# Reshaping a nanobody against a Streptomyces helix-turn-helix protein

The target is a helix-turn-helix domain-containing protein from Streptomyces, or possibly one domain of it: MSVHLLFAAADLSPRQVTPLQKLALMKIADSADDQTRISTPTLQRIASWAGVSENQADEIVWELAESGLLAVDRHEDEVSYRVFPDGVPSLRHR

The starting binder is a nanobody (VHH): EVQLVESGGGLVQAGGSLRLSCVASGIALKYAVMAWYRQPPGNERDWVATIKYRGTEYADSVKGRFTVSRDNAKNTLYLQMNSLEPEDTATYYCWDKLRQIWGQGTLVTVSS

Predicted complex (target, then binder):
Amino acid sequence: MSVHLLFAAADLSPRQVTPLQKLALMKIADSADDQTRISTPTLQRIASWAGVSENQADEIVWELAESGLLAVDRHEDEVSYRVFPDGVPSLRHR
Amino acid sequence: EVQLVESGGGLVQAGGSLRLSCVASGIALKYAVMAWYRQPPGNERDWVATIKYRGTEYADSVKGRFTVSRDNAKNTLYLQMNSLEPEDTATYYCWDKLRQIWGQGTLVTVSS
């Protein structure tokens, strides 16, 4: 659990995220390790927190990933998240 | 560890077809913005196609001939190349936008 990442997500502006995107990101950030940013909530938990269906939560996860607020990693068959509510540390040129 | 590995390149005659694969490790491809680029011999890397969660985009030079797709269960990105022309000769790379990483490339040679 990371209070810093949770509050960084809560501080995002309406130009950056919709309300539902913010709620989902806040849940992912709430479950994240403060140092690694790694978070492993189930899609069901994200959906419950944001008050949406699992199908809607799946789409929100993609939207957050596209915007760079979230990376969705895969290790073997497990999905995990890294959360960047304060900005992606190294968006690469090239 | 994140890694992209392309395969499926080779020598093909003009008018032929090839399917390229890009197997991803460490990335959940379902949620990724991925692209194919190509680098013709002695030239810069050119954008070919992009695939998102919803939708695809293509460079004008390949539109109608190339199709990008993915298999989320296999965590694999594909580029189906039809009606190949000699000017399609290049090393083809897959690219992950968020992480800014490239695969090692796979060579496609199209002979006249």
């Amino acid at each position: 659990m990371s209070v810093h990442l949770l509050f960084a997500a809560a501080d995002l502006s309406p130009r950056q995220v919709t309300p539902l995107q913010k709620l989902a990101l806040m849940k992912i950030a709430d479950s994240a390790d403060d140092q690694t940013r790694i978070s492993t909530p189930t899609l069901q938990r994200i959906a419950s927190w944001a008050g949406v269906s699992e199908n809607q939560a799946d789409e929100i996860v993609w939207e957050l990933a596209e915007s760079g607020l979230l990376a969705v990693d895969r290790h073997e068959d497990e999905v995990s998240y890294r959360v960047f509510p304060d900005g992606v540390p190294s968006l690469r040129h090239r | 560890e994140v890694q992209l590995v392309e395969s499926g390149g080779g020598l093909v005659q003009a008018g032929g077809s090839l399917r390229l694969s890009c197997v991803a490790s460490g990335i959940a491809l379902k949620y990724a913005v991925m692209a194919w680029y190509r680098q013709p011999p002695g030239n810069e890397r050119d954008w070919v196609a992009t695939i998102k969660y919803r939708g695809t985009e293509y460079a004008d030079s390949v539109k109608g001939r190339f199709t990008v797709s993915r298999d989320n269960a296999k965590n694999t990105l594909y580029l189906q190349m039809n009606s190949l022309e000699p000017e399609d000769t290049a090393t083809y790379y897959c690219w992950d936008k968020l992480r800014q990483i490239w695969g090692q490339g796979t060579l496609v040679t199209v002979s006249s």

Numbering runs sequentially along each chain and follows no antibody scheme. The site includes a target helix bearing acidic Asp58, Glu59 and Glu66 around Trp62, and a strand running from Leu70 to His75. The binder's CDR2 loop faces the helix, CDR3 meets the strand, and CDR1 spans both.

All structures and binding outcomes here are computed, with no experimental measurements behind them. Each design is compared with its parent, the best design so far, and mutations are always in the binder.

## CDR1 and CDR2 at the acidic helix

The first design puts aspartate in place of Ala28, glutamate in place of Lys30 and arginine in place of Tyr53. Ala28 rests on target Val72, sharing a backbone hydrogen bond, and Lys30 forms a salt bridge with target Asp58. Tyr53 hydrogen-bonds to that aspartate and lies against target Glu59 and Trp62.

The design is predicted to underperform its parent by far, and no reliable binding pose emerges. Adding two negative charges near an acidic helix is a plausible cause, though the mutations are not tested separately.

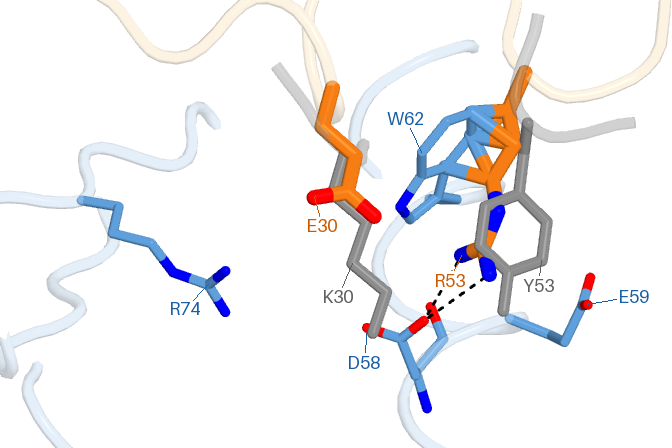
Arginine in place of Tyr53 and glutamate in place of Lys30 near target Asp58, Glu59 and Trp62, with old side chains gray, new ones orange and target residues blue. The close-ups each come from a single predicted structure, whose polar contacts are dashed; only those that persist from model to model count as bonds in the text.

The next design combines tyrosine in place of Gly26, tryptophan in place of Lys30 and arginine in place of Tyr53. Gly26 shares a backbone hydrogen bond with target Arg74, while the other two engage the helix as described.

Predicted affinity improves, and this becomes the parent. Tyr26 keeps the backbone bond and adds packing against target His75. Trp30 only grazes target Asp58 and Trp62, but Arg53 forms salt bridges with target Asp58 and Glu59 while leaning on Trp62. Charge pairing and added packing probably outweigh the lost lysine bridge, although no single mutation can take the credit.

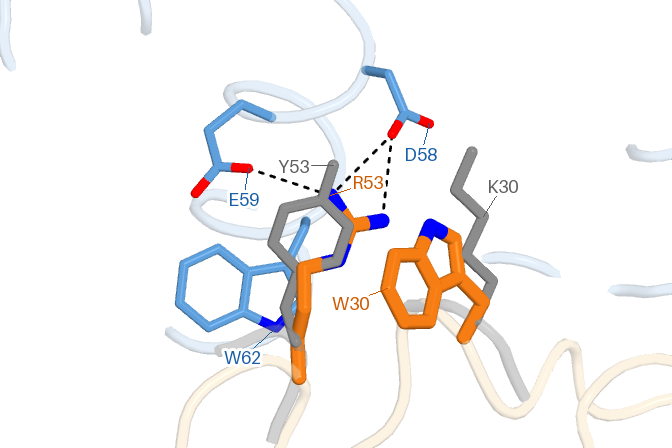
Arginine in place of Tyr53 and tryptophan in place of Lys30, with target Asp58, Glu59 and Trp62.

## CDR3 and the span between helix and strand

Tyrosine goes in place of Gln100, which in this parent just brushes target Leu91. The modelled complex shows impaired binding. Tyr100 packs against target Leu91 and Arg92, and binder Arg54 gains contact with target Trp62, so the contacts do not explain the decline.

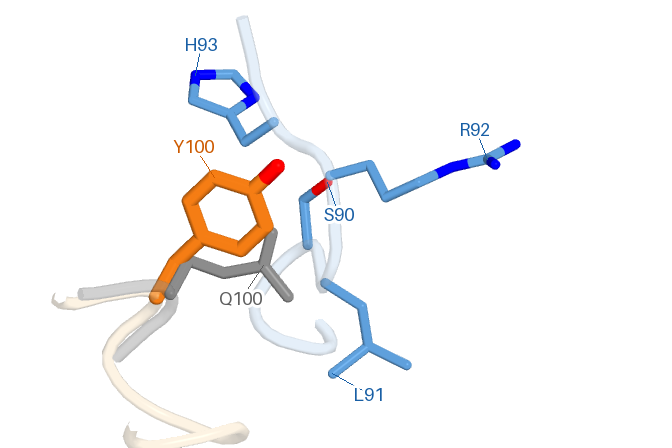
Tyrosine in place of Gln100, with target Leu91 and Arg92.

Another design has valine in place of Ala28, tryptophan in place of Tyr31 and isoleucine in place of Arg99. Ala28 adjoins target Val72. Tyr31 hydrogen-bonds to target Asp58 and nestles among Asp58, Val61, Trp62 and Val72. Arg99 bonds to the backbone of target Val72 and pairs with Asp73, though it lies near the target's positive Arg82.

The combination is predicted to destabilize the complex severely, leaving no dependable pose. Larger side chains may crowd the CDR1 contacts, and isoleucine cannot reproduce arginine's polar bonds.

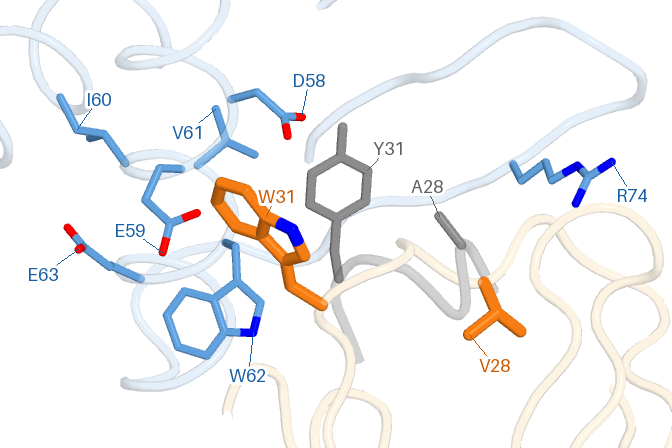
Tryptophan in place of Tyr31 and valine in place of Ala28, overlaid on the parent's pose near target Asp58, Val61 and Trp62.

Next come arginine in place of Trp30, tryptophan in place of Arg53 and valine in place of Leu98. Trp30 skims the helix, Arg53 bridges target Asp58 and Glu59, and Leu98 rests on target Gly68 and Ala71. The computed binding call is a large loss, with no trustworthy placement. Losing the salt bridges is a likely contributor, and valine may also reach less far.

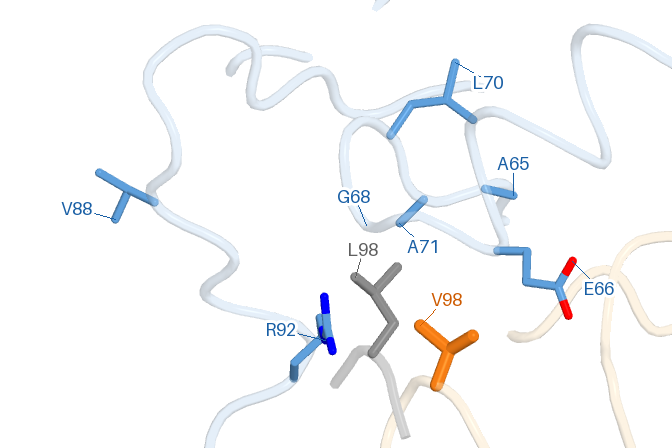
Valine in place of Leu98, with target Ala65, Gly68 and Ala71.

A single mutation puts leucine in place of Tyr31, whose ring lies between the helix and target Val72. In the prediction it falls far short of the parent, and its pose is uncertain. Leucine is hydrophobic but lacks the flat ring and the hydroxyl, suggesting that hydrophobicity alone is insufficient here.

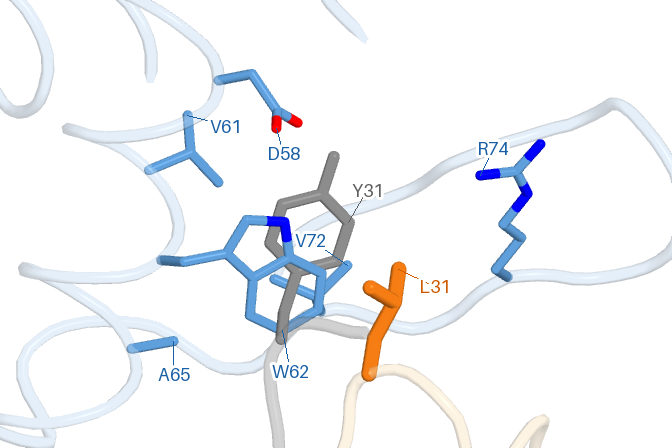
Leucine in place of Tyr31, with target Asp58, Val61, Trp62 and Val72.

Isoleucine now goes in place of Leu98, the contact for target Gly68 and Ala71. Computed affinity improves, and the mutation is carried forward. Ile98 touches target Ala65 and Ala71, and binder Arg99 also settles against that Ala71. Moving the branch closer to the backbone, at unchanged size, seems to fit this surface of small residues better.

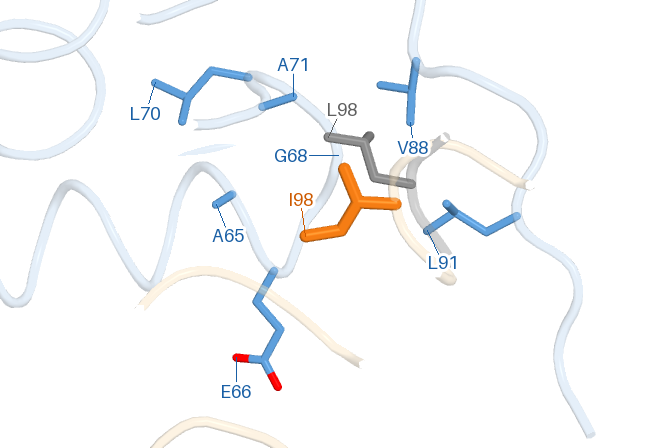
Isoleucine in place of Leu98, with target Ala65, Gly68 and Ala71.

## CDR2 around target Glu59 and Trp62

Tyrosine goes in place of Arg54, which forms a salt bridge with target Glu59. The complex shows improved binding in the model and becomes the parent. Tyr54 hydrogen-bonds to target Glu59 and packs against both Glu59 and Trp62. It probably benefits from keeping a polar link while adding an aromatic surface.

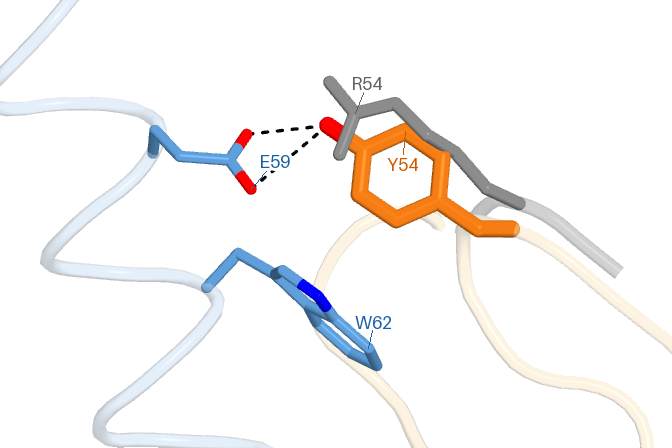
Tyrosine in place of Arg54, with target Glu59 and Trp62.

Next door, tryptophan goes in place of Arg53, which pairs with target Asp58 and Glu59 and lies along Trp62. This is expected to destabilize the complex greatly, and no clear pose results. An indole can pack, but apparently cannot stand in for a positive charge beside these carboxylates.

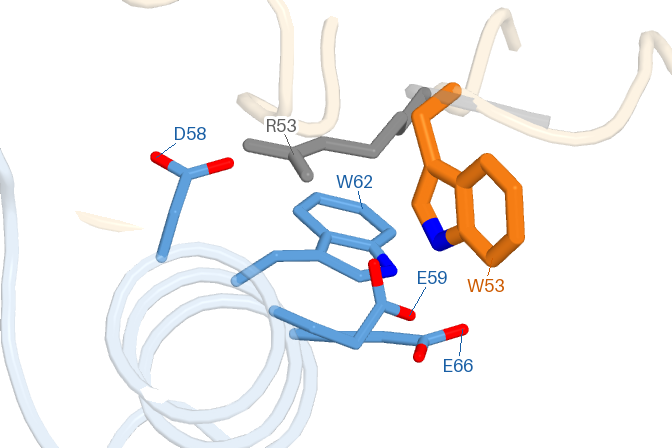
Tryptophan in place of Arg53, overlaid on the parent's pose with target Asp58, Glu59 and Trp62.

A broader design has leucine in place of Arg53, glutamine in place of Tyr54 and lysine in place of Ile101. The first two both engage target Glu59 and Trp62, whereas Ile101 has no consistent target contact. The predicted call is a heavy loss, without a credible pose. Removing the charge and the ring from CDR2 could explain it, though an indirect effect of Lys101 remains possible.

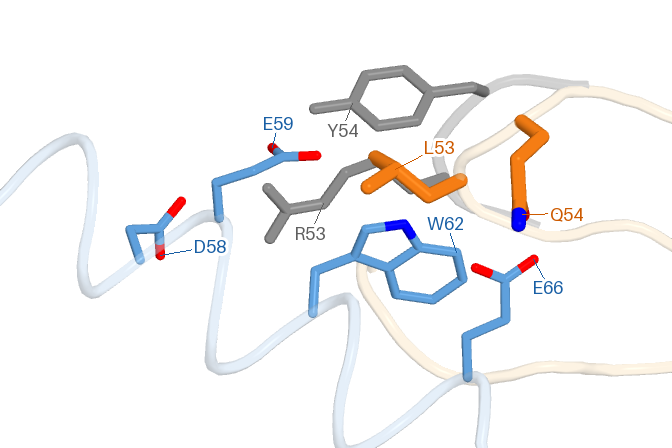
Leucine in place of Arg53 and glutamine in place of Tyr54, overlaid on the parent's pose with target Asp58, Glu59 and Trp62.

Phenylalanine goes in place of Tyr54, which bonds to target Glu59 and leans on Trp62. This design is predicted to underperform the parent. Phe54 still meets target Trp62 but no longer engages Glu59. Since only the hydroxyl differs, its hydrogen bond likely accounts for part of tyrosine's value.

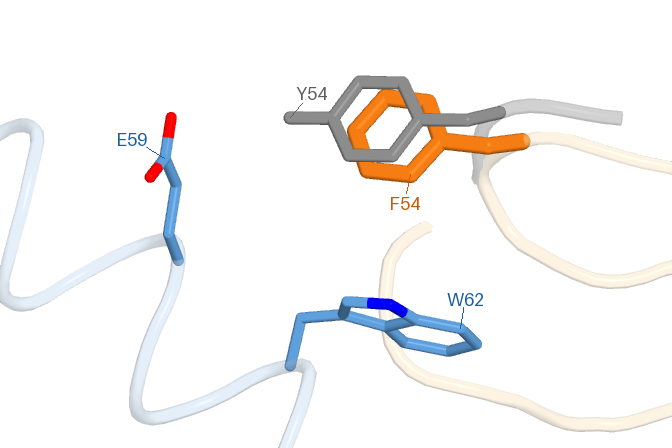
Phenylalanine in place of Tyr54, with target Glu59 and Trp62.

Serine goes in place of Arg53, the partner of target Asp58 and Glu59. Predicted affinity declines sharply, and the binder cannot be placed reliably. A short, neutral side chain presumably supplies neither the charge nor the reach.

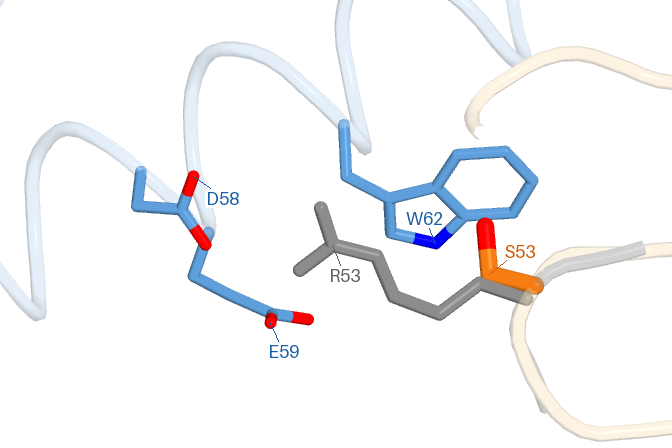
Serine in place of Arg53, overlaid on the parent's pose with target Asp58, Glu59 and Trp62.

Tyrosine in place of Arg53 returns the starting residue to that same acidic pair. The computed complex shows badly impaired binding and no settled pose. Tyrosine is compatible with the starting interface, so context appears to matter. That design also has Lys30 and Arg54, and with both replaced, Arg53 provides the only salt bridges to target Asp58 and Glu59.

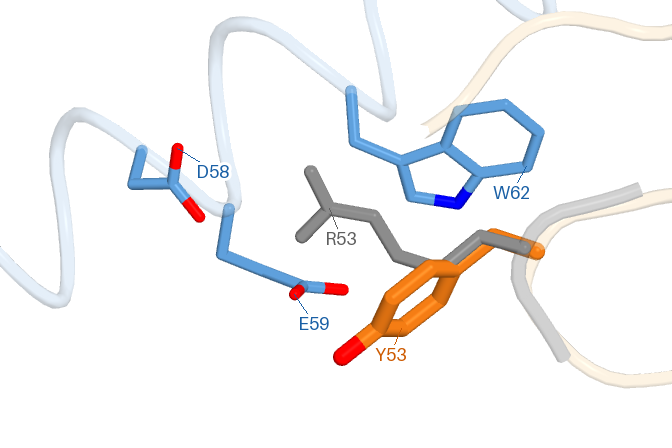
Tyrosine in place of Arg53, overlaid on the parent's pose with target Asp58, Glu59 and Trp62.

## CDR1 and its neighbors along the strand and helix

Threonine goes in place of Tyr31, which contacts target Asp58, Val61, Trp62 and Val72. The mutation strongly destabilizes the modelled complex, leaving its geometry unresolved. Threonine has a hydroxyl but is probably too short to deliver it or to fill the ring's space.

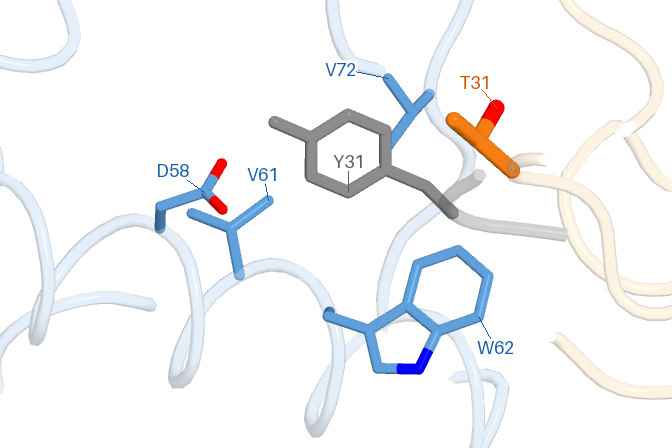
Threonine in place of Tyr31, with target Asp58, Val61, Trp62 and Val72.

Tryptophan goes in place of Tyr26, which lies against target His75 and shares a backbone bond with Arg74. The predicted call is essentially no change, and the parent keeps tyrosine. Trp26 makes the same contacts, suggesting that either ring serves.

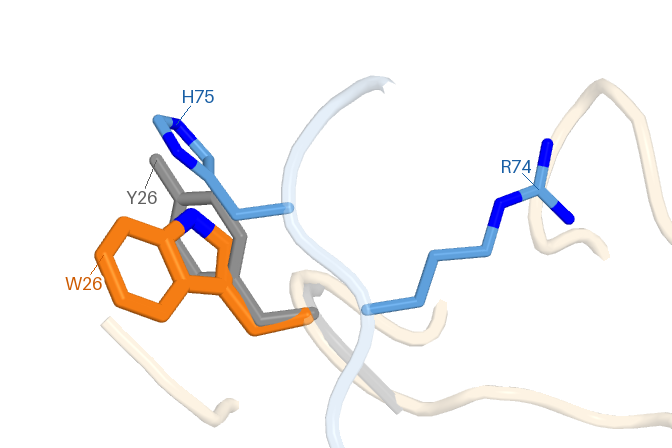
Tryptophan in place of Tyr26, with target Arg74 and His75.

Another design puts threonine in place of Trp30, methionine in place of Tyr54 and phenylalanine in place of Arg99. Trp30 lightly touches target Trp62, Tyr54 engages target Glu59 and Trp62, and Arg99 holds target Ala71, Val72 and Asp73. It is predicted to perform far below the parent, with no convincing pose. Giving up polar bonds to both helix and strand may be responsible.

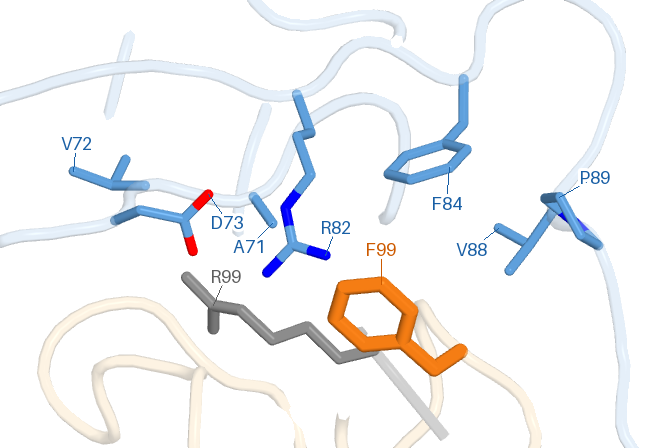
Phenylalanine in place of Arg99, with target Ala71, Val72 and Asp73.

Glutamine goes in place of Tyr31, a hydrogen-bond partner of target Asp58. Expected affinity drops steeply, and the pose is undetermined. A flexible amide can form hydrogen bonds but likely packs poorly against target Val61, Trp62 and Val72.

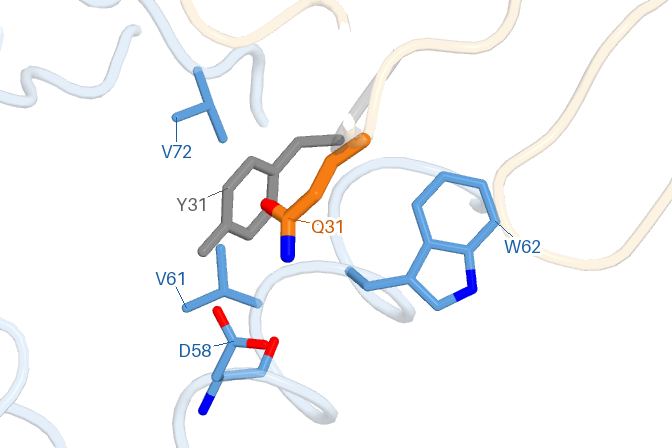
Glutamine in place of Tyr31, overlaid on the parent's pose with target Asp58, Val61, Trp62 and Val72.

Proline goes in place of Tyr31, amid those same target residues. The complex is predicted to show greatly impaired binding, with no well-defined arrangement. Proline lacks the aromatic ring and hydroxyl, and may also distort the loop.

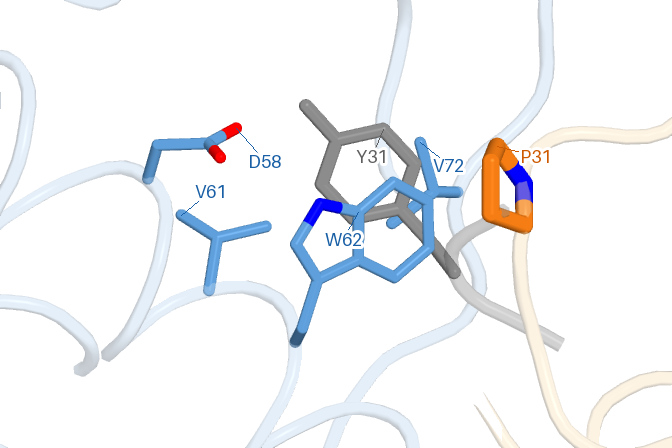
Proline in place of Tyr31, with target Asp58, Val61, Trp62 and Val72.

## The whole interface

The best design carries Tyr26, Trp30, Arg53, Tyr54 and Ile98. It is predicted to bind far better than the starting nanobody, and its interface is modelled with confidence.

Its sequence is: EVQLVESGGGLVQAGGSLRLSCVASYIALWYAVMAWYRQPPGNERDWVATIKRYGTEYADSVKGRFTVSRDNAKNTLYLQMNSLEPEDTATYYCWDKIRQIWGQGTLVTVSS

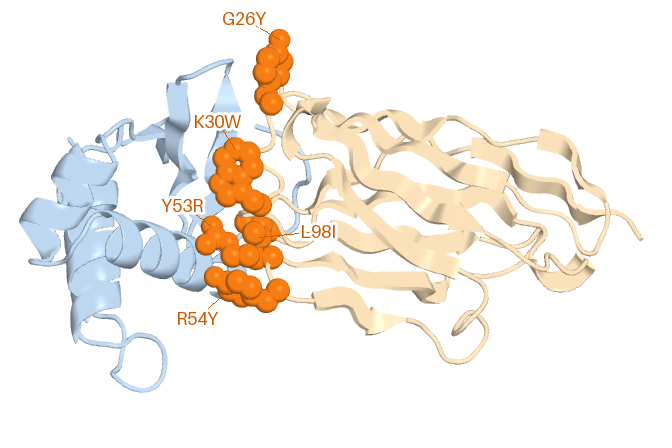
The whole final complex, with the target pale blue, the binder pale orange and side chains that differ from the start as orange spheres.

At the helix, the predictions favor positive charge beside aromatic rings that can hydrogen-bond. Binder position 31 calls for tyrosine, which links target Asp58 to the hydrophobic patch of Val61, Trp62 and Val72. Position 53 favors arginine for target Asp58 and Glu59, and position 54 favors tyrosine for target Glu59 and Trp62. Binder Val33 and Lys52, never varied, also meet target Trp62, and the lysine pairs with target Glu66.

Along the strand, the favored design keeps backbone bonds from binder positions 26 and 28, with tyrosine or tryptophan at the first and a small alanine at the second. Binder Ile98 fits target Ala65 and Ala71, binder Arg99 secures target Val72 and Asp73, and framework Asn72 and Asn75 bond to target Arg74. The evidence for Ala28, Trp30 and Arg99 is less direct, since they change only alongside other mutations.

The predictions argue against replacing binder Tyr31, dropping the hydroxyl of Tyr54, or removing the charge at position 53 once Lys30 and Arg54 are gone. More tentatively, they discourage acidic residues in CDR1. Extra contact is not enough by itself, as tyrosine at position 100 illustrates.